Engineer: The target is the formate hydrogenlyase transcriptional activator from Gammaproteobacteria, possibly just one domain: MFPIFLPPLRERPEDIPLLVKSFTSKIAHRLGRNIDSIPADTLRQLSKMEWPGNVRELENVIERAVLLTRGNVLQLSLPDIDYPRFVSATPPETAVSTLREGEEEYQHIMRVLKETNGVIAGPRGAAQRLGLKRTTLLSRMKRLGIDKNDLL

The starting design is an 85-residue minibinder: GNPNEPGLYKFDRAEVIPVVDEYVSDYLAYVREDGPKASDEAKAALKRDMLAEMVDDLKDDVSPALMREARRLADRRFDERVAAL

Modelled complex:
């Protein structure tokens, strides 16, 4: 566990293109999509936003963009204000509980992967530490959007 | 699809090949940690452990015929990758 305070994204806009590329690759792979380019205008627009939800908000925006993209070029619709908000103002209780459980599992797997330097199999690997078969761990990583090659 | 009986096994041939490569890659990390001068006995023990772990993990998910193919591939690729270190 690294109790490190990171500044808001609006204070480090130069990190945004790298994060967008990383999230796009990770999410597209998880969803079985082939996104091979991100328009420079999209990167510029994203870098200018304030991101009050920081890295988590950026990842969510990129996930939505990947889901809505119909080709190999990432398509992003901004601003969100023009989109009607017909989605429930109150999140379903089940969805909230599922998100919390998934975030806890995500953080636990990430912590173990960092401890093992991305090694999954073997006596000092992440699967052994988590008490899972390697194939089971990989399936969970795919579902959770974890790629060991993207470890920081 | 599975080559023997569709729907009986989780992995087909195309799906198992990258799985084999990931086992080899993970175990190469241990060879690298022991240093480039790890003994031949240590490397052979790591390969045996890798094959045993892979077989145990996949035994219910891969047909017996595909398992034999996966073992041969893992054995060959481990030796190739260790020799390239």

How does it sit on the target?

Analyst: The predictions give it no reliable placement. Every structure and outcome here comes from computation, and none has been checked by experiment.

Engineer: Could glutamine in place of Glu22 and tryptophan in place of Asp57 give the binder a tighter hold?

Analyst: No, a looser hold is predicted. The mutations remove negative charges from helices 1 and 2, but neither design settles into a clear pose, so contacts cannot explain the decline. The start remains the parent sequence.

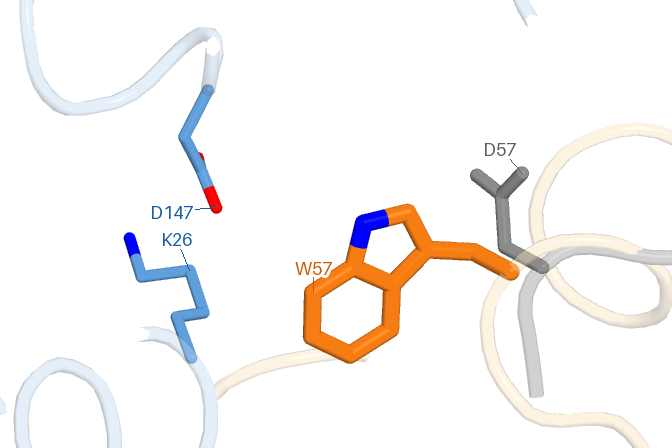
Tryptophan (orange) in place of Asp57 (gray), with target Lys26 and Asp147 in blue. Each close-up shows one of several predicted models, with close polar atoms joined by dashes; only those that persist from model to model count as bonds in the text.

Engineer: Assuming a variant with leucine in place of Phe11 and tyrosine in place of Glu53 were built, would it beat the parent sequence?

Analyst: Most likely, yes, and it becomes the parent sequence. A defined pose emerges, with Tyr53 on helix 2 resting against target Ala121, Gly122 and Arg134. Leu11, in a loop, makes no lasting contact. The ring may supply useful packing, though the mutations' effects cannot be separated.

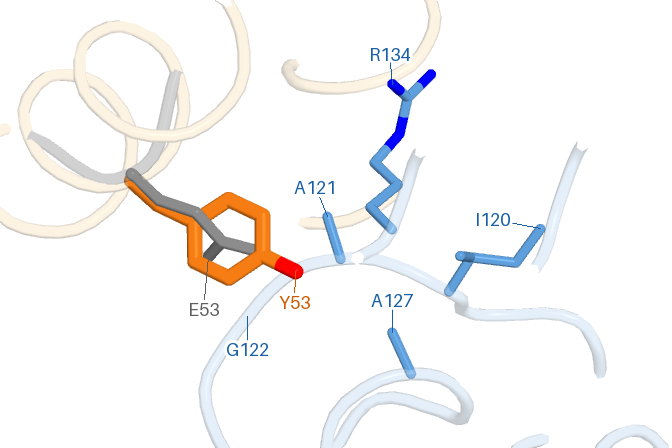
Tyrosine in place of Glu53, with target Ala121, Gly122 and Arg134.

Engineer: Does valine in place of Tyr27, with tyrosine in place of Asp34, leave binding unchanged?

Analyst: No, predicted binding drops sharply, and the placement becomes uncertain. Both positions are on helix 1, where Tyr27 lies against target Ala121 and Gly122 and Asp34 grazes target Arg33. Valine may be too short to reach that target loop, or the added bulk at 34 may interfere.

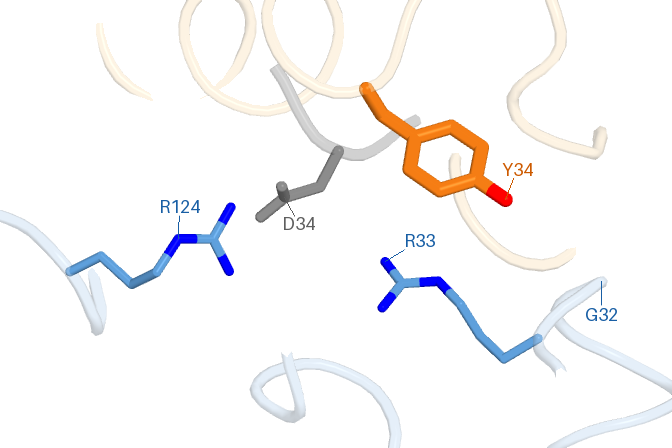
Tyrosine in place of Asp34, with target Gly32, Arg33 and Arg124.

Engineer: Could valine in place of Tyr30 and leucine in place of Met67 tighten the hold?

Analyst: No, the modelled hold is far looser, with no dependable pose. Tyr30 on helix 1 nestles against target Val119, Gly122, Pro123 and Arg124, and hydrogen-bonds to the backbone of Ala121, Arg124 and Gly125. Valine has neither the ring nor the hydroxyl for this. Met67 on helix 3 has no regular partner on the target, so losing the tyrosine is the likelier cause.

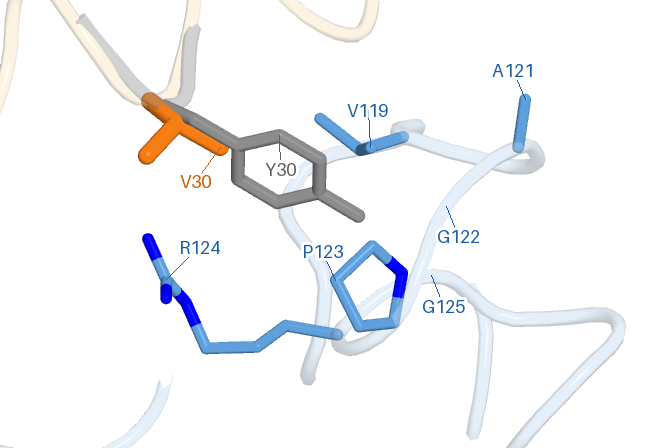
Valine in place of Tyr30, with target Val119 and Ala121 through Gly125.

Engineer: Would a variant with glutamate in place of both Asp34 and Tyr53 outdo the parent sequence?

Analyst: Probably not; it is predicted to fall short. Glu34 loses the faint touch on target Arg33. Glu53 meets target Ala121 and hydrogen-bonds to the Gly122 backbone, but lacks the ring's contact with Arg134. The binder shifts, losing Tyr23's hydrogen bond and Asp57's salt bridge to target Arg134, plus Asp49's salt bridge to target Arg64. Those losses may outweigh the new bond.

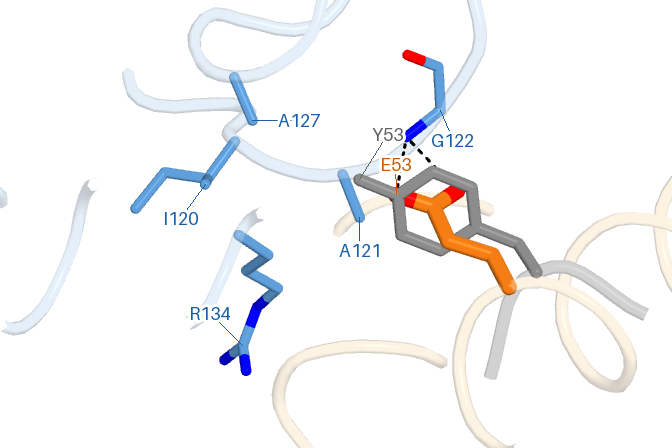
Glutamate in place of Tyr53, with target Ala121, Gly122 and Arg134.

Engineer: Is binding unchanged with glutamate in place of Tyr30 and asparagine in place of Asp34?

Analyst: No, computed binding falls steeply, and no clear pose remains. Asp34 only brushes target Arg33, whereas Tyr30 fits closely against the target loop. A flexible, charged glutamate is probably a poor substitute for that ring and its hydrogen-bond donor.

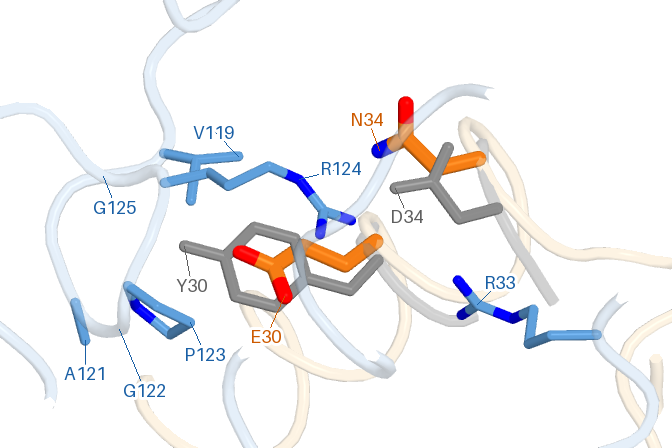
Glutamate in place of Tyr30 and asparagine in place of Asp34, with target Arg33 and Ala121 through Gly125.

Engineer: Could glutamate in place of Pro18 and arginine in place of Tyr53 strengthen the grip?

Analyst: No, a much weaker grip is expected, with the placement in doubt. Pro18 on helix 1 has no consistent target contact. Arginine at 53 replaces a ring lying against target Arg134 with a like charge, so repulsion may contribute.

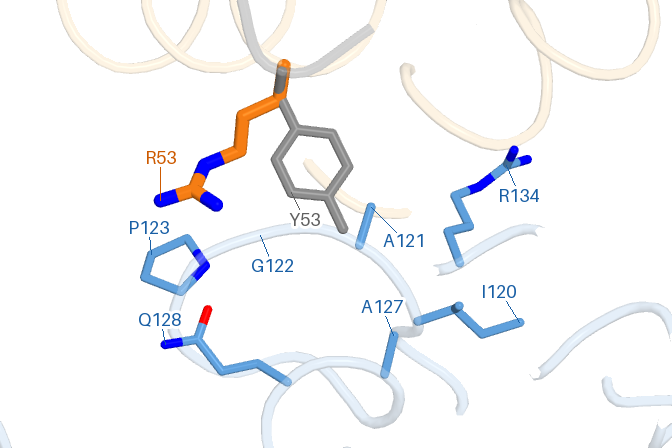
Arginine in place of Tyr53, with target Ala121, Gly122 and Arg134.

Engineer: If built, would a variant with glycine in place of Asn4 and glutamate in place of Asp40 bind better?

Analyst: Probably not; the predictions put them about even, and the parent sequence stays. Neither loop position 4 nor position 40 on helix 2 steadily engages the target, before or after, which may explain the tolerance.

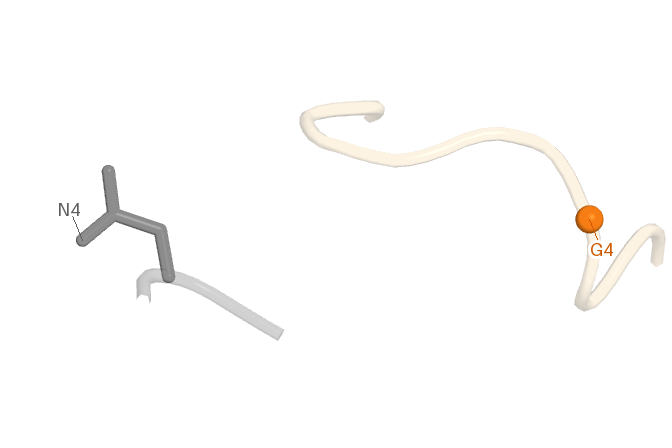
Glycine in place of Asn4, with no target residue near enough to draw.

Engineer: Does glutamine in place of Asp34, with methionine in place of Tyr53, leave binding as it is?

Analyst: No, predicted binding goes far down and the pose is unresolved. Methionine is hydrophobic, but may not reproduce the ring's flat contact with target Ala121, Gly122 and Arg134. Changing Asp34, beside target Arg33, could also matter.

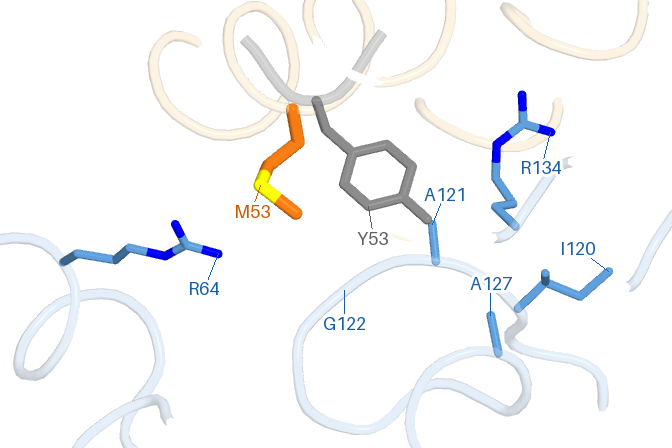
Methionine in place of Tyr53, with target Arg64, Ala121, Gly122 and Arg134.

Engineer: Could histidine in place of Tyr23 and tyrosine in place of Asp26 give a firmer hold?

Analyst: No, the computed hold is far looser, without a trustworthy pose. On helix 1, Tyr23 leans on target Ala121 and Arg134, hydrogen-bonding to the latter. Asp26 sits against target Val119 and Ala121 and bonds to the backbone of Ile120 and Ala121. A small carboxylate suits backbone amides, so tyrosine may fit badly there, while histidine may lack the reach of Tyr23.

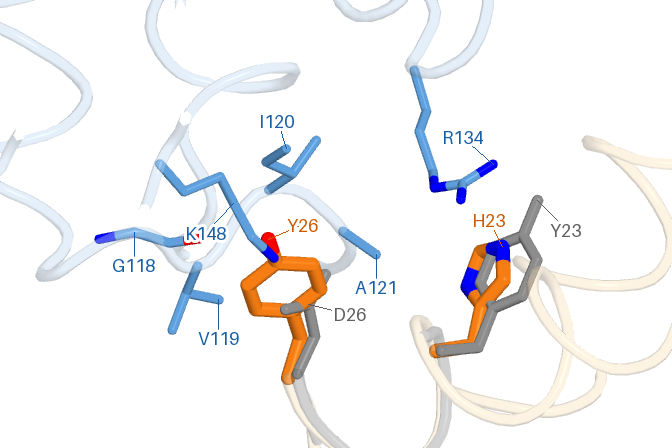
Tyrosine in place of Asp26 and histidine in place of Tyr23, with target Val119, Ile120, Ala121 and Arg134.

Engineer: Would leucine in place of Ala42, with asparagine in place of Asp56, beat the parent sequence?

Analyst: Probably not; it falls short in the predictions and has no settled placement. On helix 2, Ala42 just reaches target Leu31, and Asp56 skims target Lys133. Crowding or lost charge attraction is possible, but such light contacts explain little.

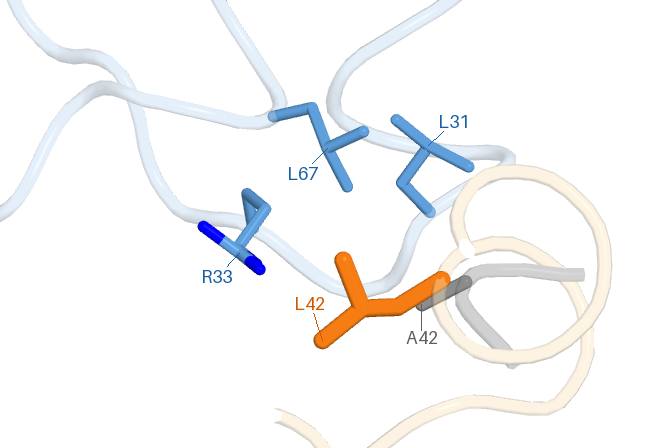
Leucine in place of Ala42, with target Leu31, Arg33 and Leu67.

Engineer: Do leucine in place of Val19 and glycine in place of Glu22 leave binding unchanged?

Analyst: No, predicted binding rises greatly, making this the parent sequence. On helix 1, Val19 grazes only target Arg134, while Leu19 also brushes Thr135 and Leu138. Gly22 gives up Glu22's salt bridge to target Arg134, keeping a faint touch. Binder Asp26 now forms that bridge and also contacts target Ile120. Binder Asp57 trades its salt bridge with Arg134 for a bond to that residue's backbone, and Tyr23 loses its hydrogen bond to it. Removing the glutamate may free the arginine to pair with Asp26, though leucine could share the credit.

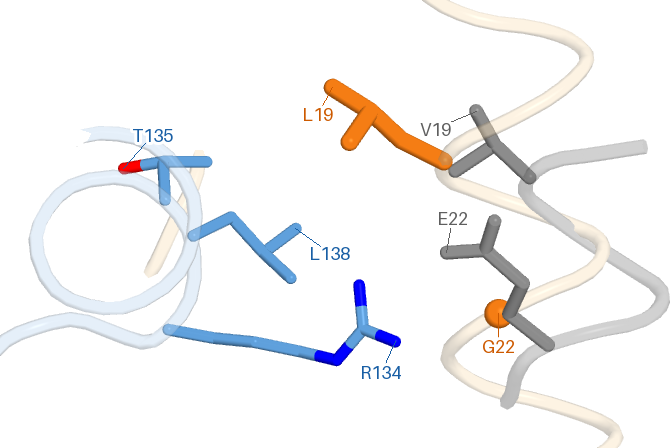
Leucine in place of Val19 and glycine in place of Glu22, with target Arg134, Thr135 and Leu138.

Engineer: Could valine in place of Tyr30, now with arginine in place of Glu41, tighten the hold?

Analyst: No, a far looser hold is predicted, and the binder cannot be placed reliably. Valine again removes the ring and hydroxyl that engage the target loop from Val119 to Gly125, probably the main cost. Glu41 on helix 2 lightly touches target Arg30 and Leu31, so arginine there might add repulsion.

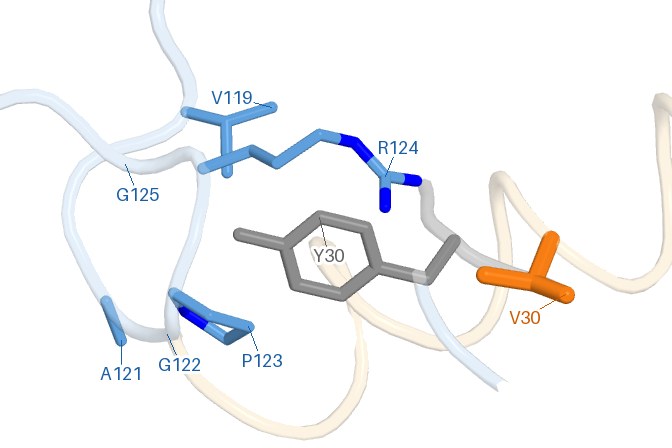
Valine in place of Tyr30, with target Val119 and Ala121 through Gly125.

Engineer: Assuming a variant with phenylalanine in place of Leu11 and glutamate in place of Tyr53 were built, would it bind better?

Analyst: Most likely, yes, by the predictions, and it becomes the parent sequence. Phe11 reaches target Thr135, where Leu11 had no stable contact. Glu53 keeps the tyrosine's contact with target Ala121 and hydrogen-bonds to the Gly122 backbone. The binder shifts, seating Leu19 against Thr135 too. Binder Asp57 loses its packing with target Arg134 and its bond to the Thr135 backbone, and Asp60 loses its salt bridge to target Lys133. Both mutations restore starting residues, so their value appears to depend on binder positions 19 and 22.

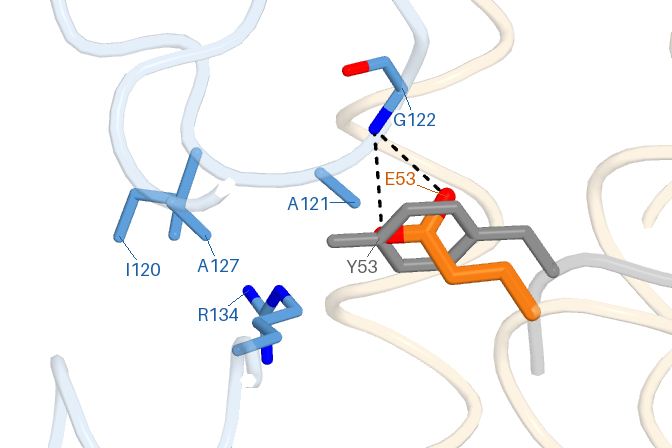
Glutamate in place of Tyr53, with target Ala121, Gly122 and Arg134.

Engineer: Does binding stay the same with tryptophan in place of Tyr23 and glutamate in place of Tyr30?

Analyst: No, modelled binding goes down. Trp23 keeps target Arg134 but exchanges Ala121 for Thr135. Glu30 touches only target Pro123 and Arg124, without the tyrosine's backbone bonds. As the pose moves, binder Glu33 loses its salt bridge to target Arg124, while Asp57 gains packing and hydrogen bonds with target Thr135, apparently too little to compensate.

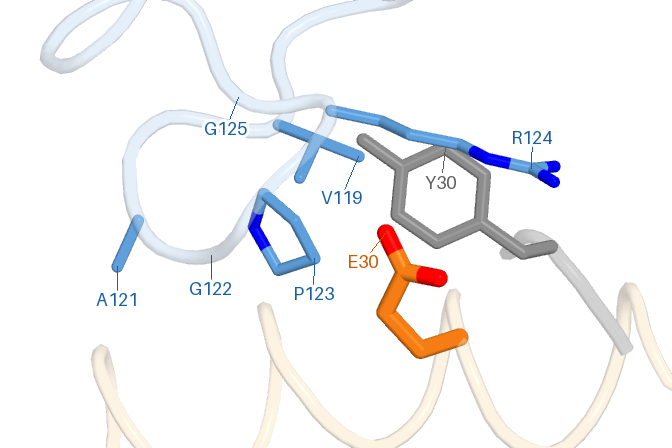
Glutamate in place of Tyr30, with target Val119 and Ala121 through Gly125.

Engineer: Could serine in place of Lys10 and aspartate in place of Gly22 give a tighter hold?

Analyst: No, the predicted hold is far looser. Loop position 10 makes no persistent contact either way. Asp22 presses against target Arg134 and forms a salt bridge where glycine only grazed it. But the binder shifts: Leu19 loses its packing with target Thr135, and Asp57 loses target Lys133 and its bond to the Arg134 backbone. The added bridge seems to cost a better overall fit.

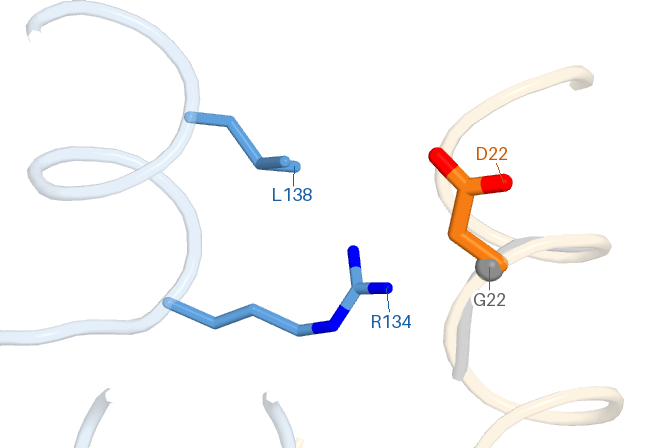
Aspartate in place of Gly22, with target Arg134 and Leu138.

Engineer: Which design comes out best overall?

Analyst: The current parent sequence, predicted to bind far better than the start, with a well-defined interface: GNPNEPGLYKFDRAEVIPLVDGYVSDYLAYVREDGPKASDEAKAALKRDMLAEMVDDLKDDVSPALMREARRLADRRFDERVAAL

Its only net mutations are leucine in place of Val19 and glycine in place of Glu22.

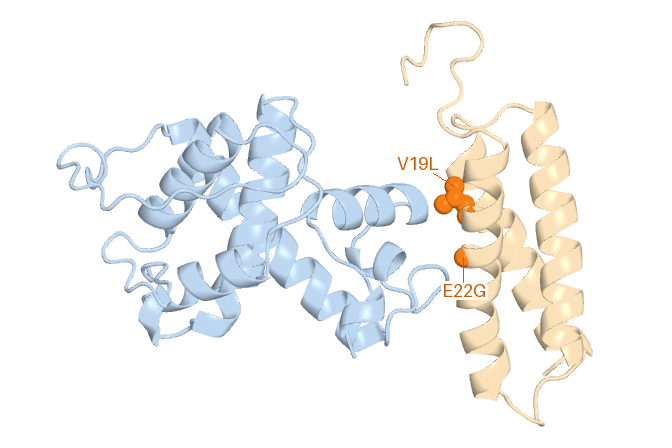
The final complex, with the target pale blue, the binder pale orange and side chains that differ from the start as orange spheres.

Engineer: What does this target want from a binder?

Analyst: The predictions favor a helix lying along the target loop from Val119 to Gly125. On the binder, Tyr30 supplies a ring and backbone hydrogen bonds, Tyr23 and Tyr27 add aromatic packing, and Asp26 links the loop's backbone to target Arg134. Binder Glu33 pairs with target Arg124, and Asp57 meets target Lys133 and the Arg134 backbone. With glycine at binder position 22, hydrophobic Phe11 and Leu19 cover target Thr135, and Glu53 bonds to the backbone of target Gly122.

They disfavor replacing the helix 1 tyrosines, especially Tyr30, adding bulk at 26, putting an acid at 22, or using arginine or methionine at 53. Because the mutations come in pairs, each preference is an inference, and the choices at 11 and 53 are best judged together with those at 19 and 22.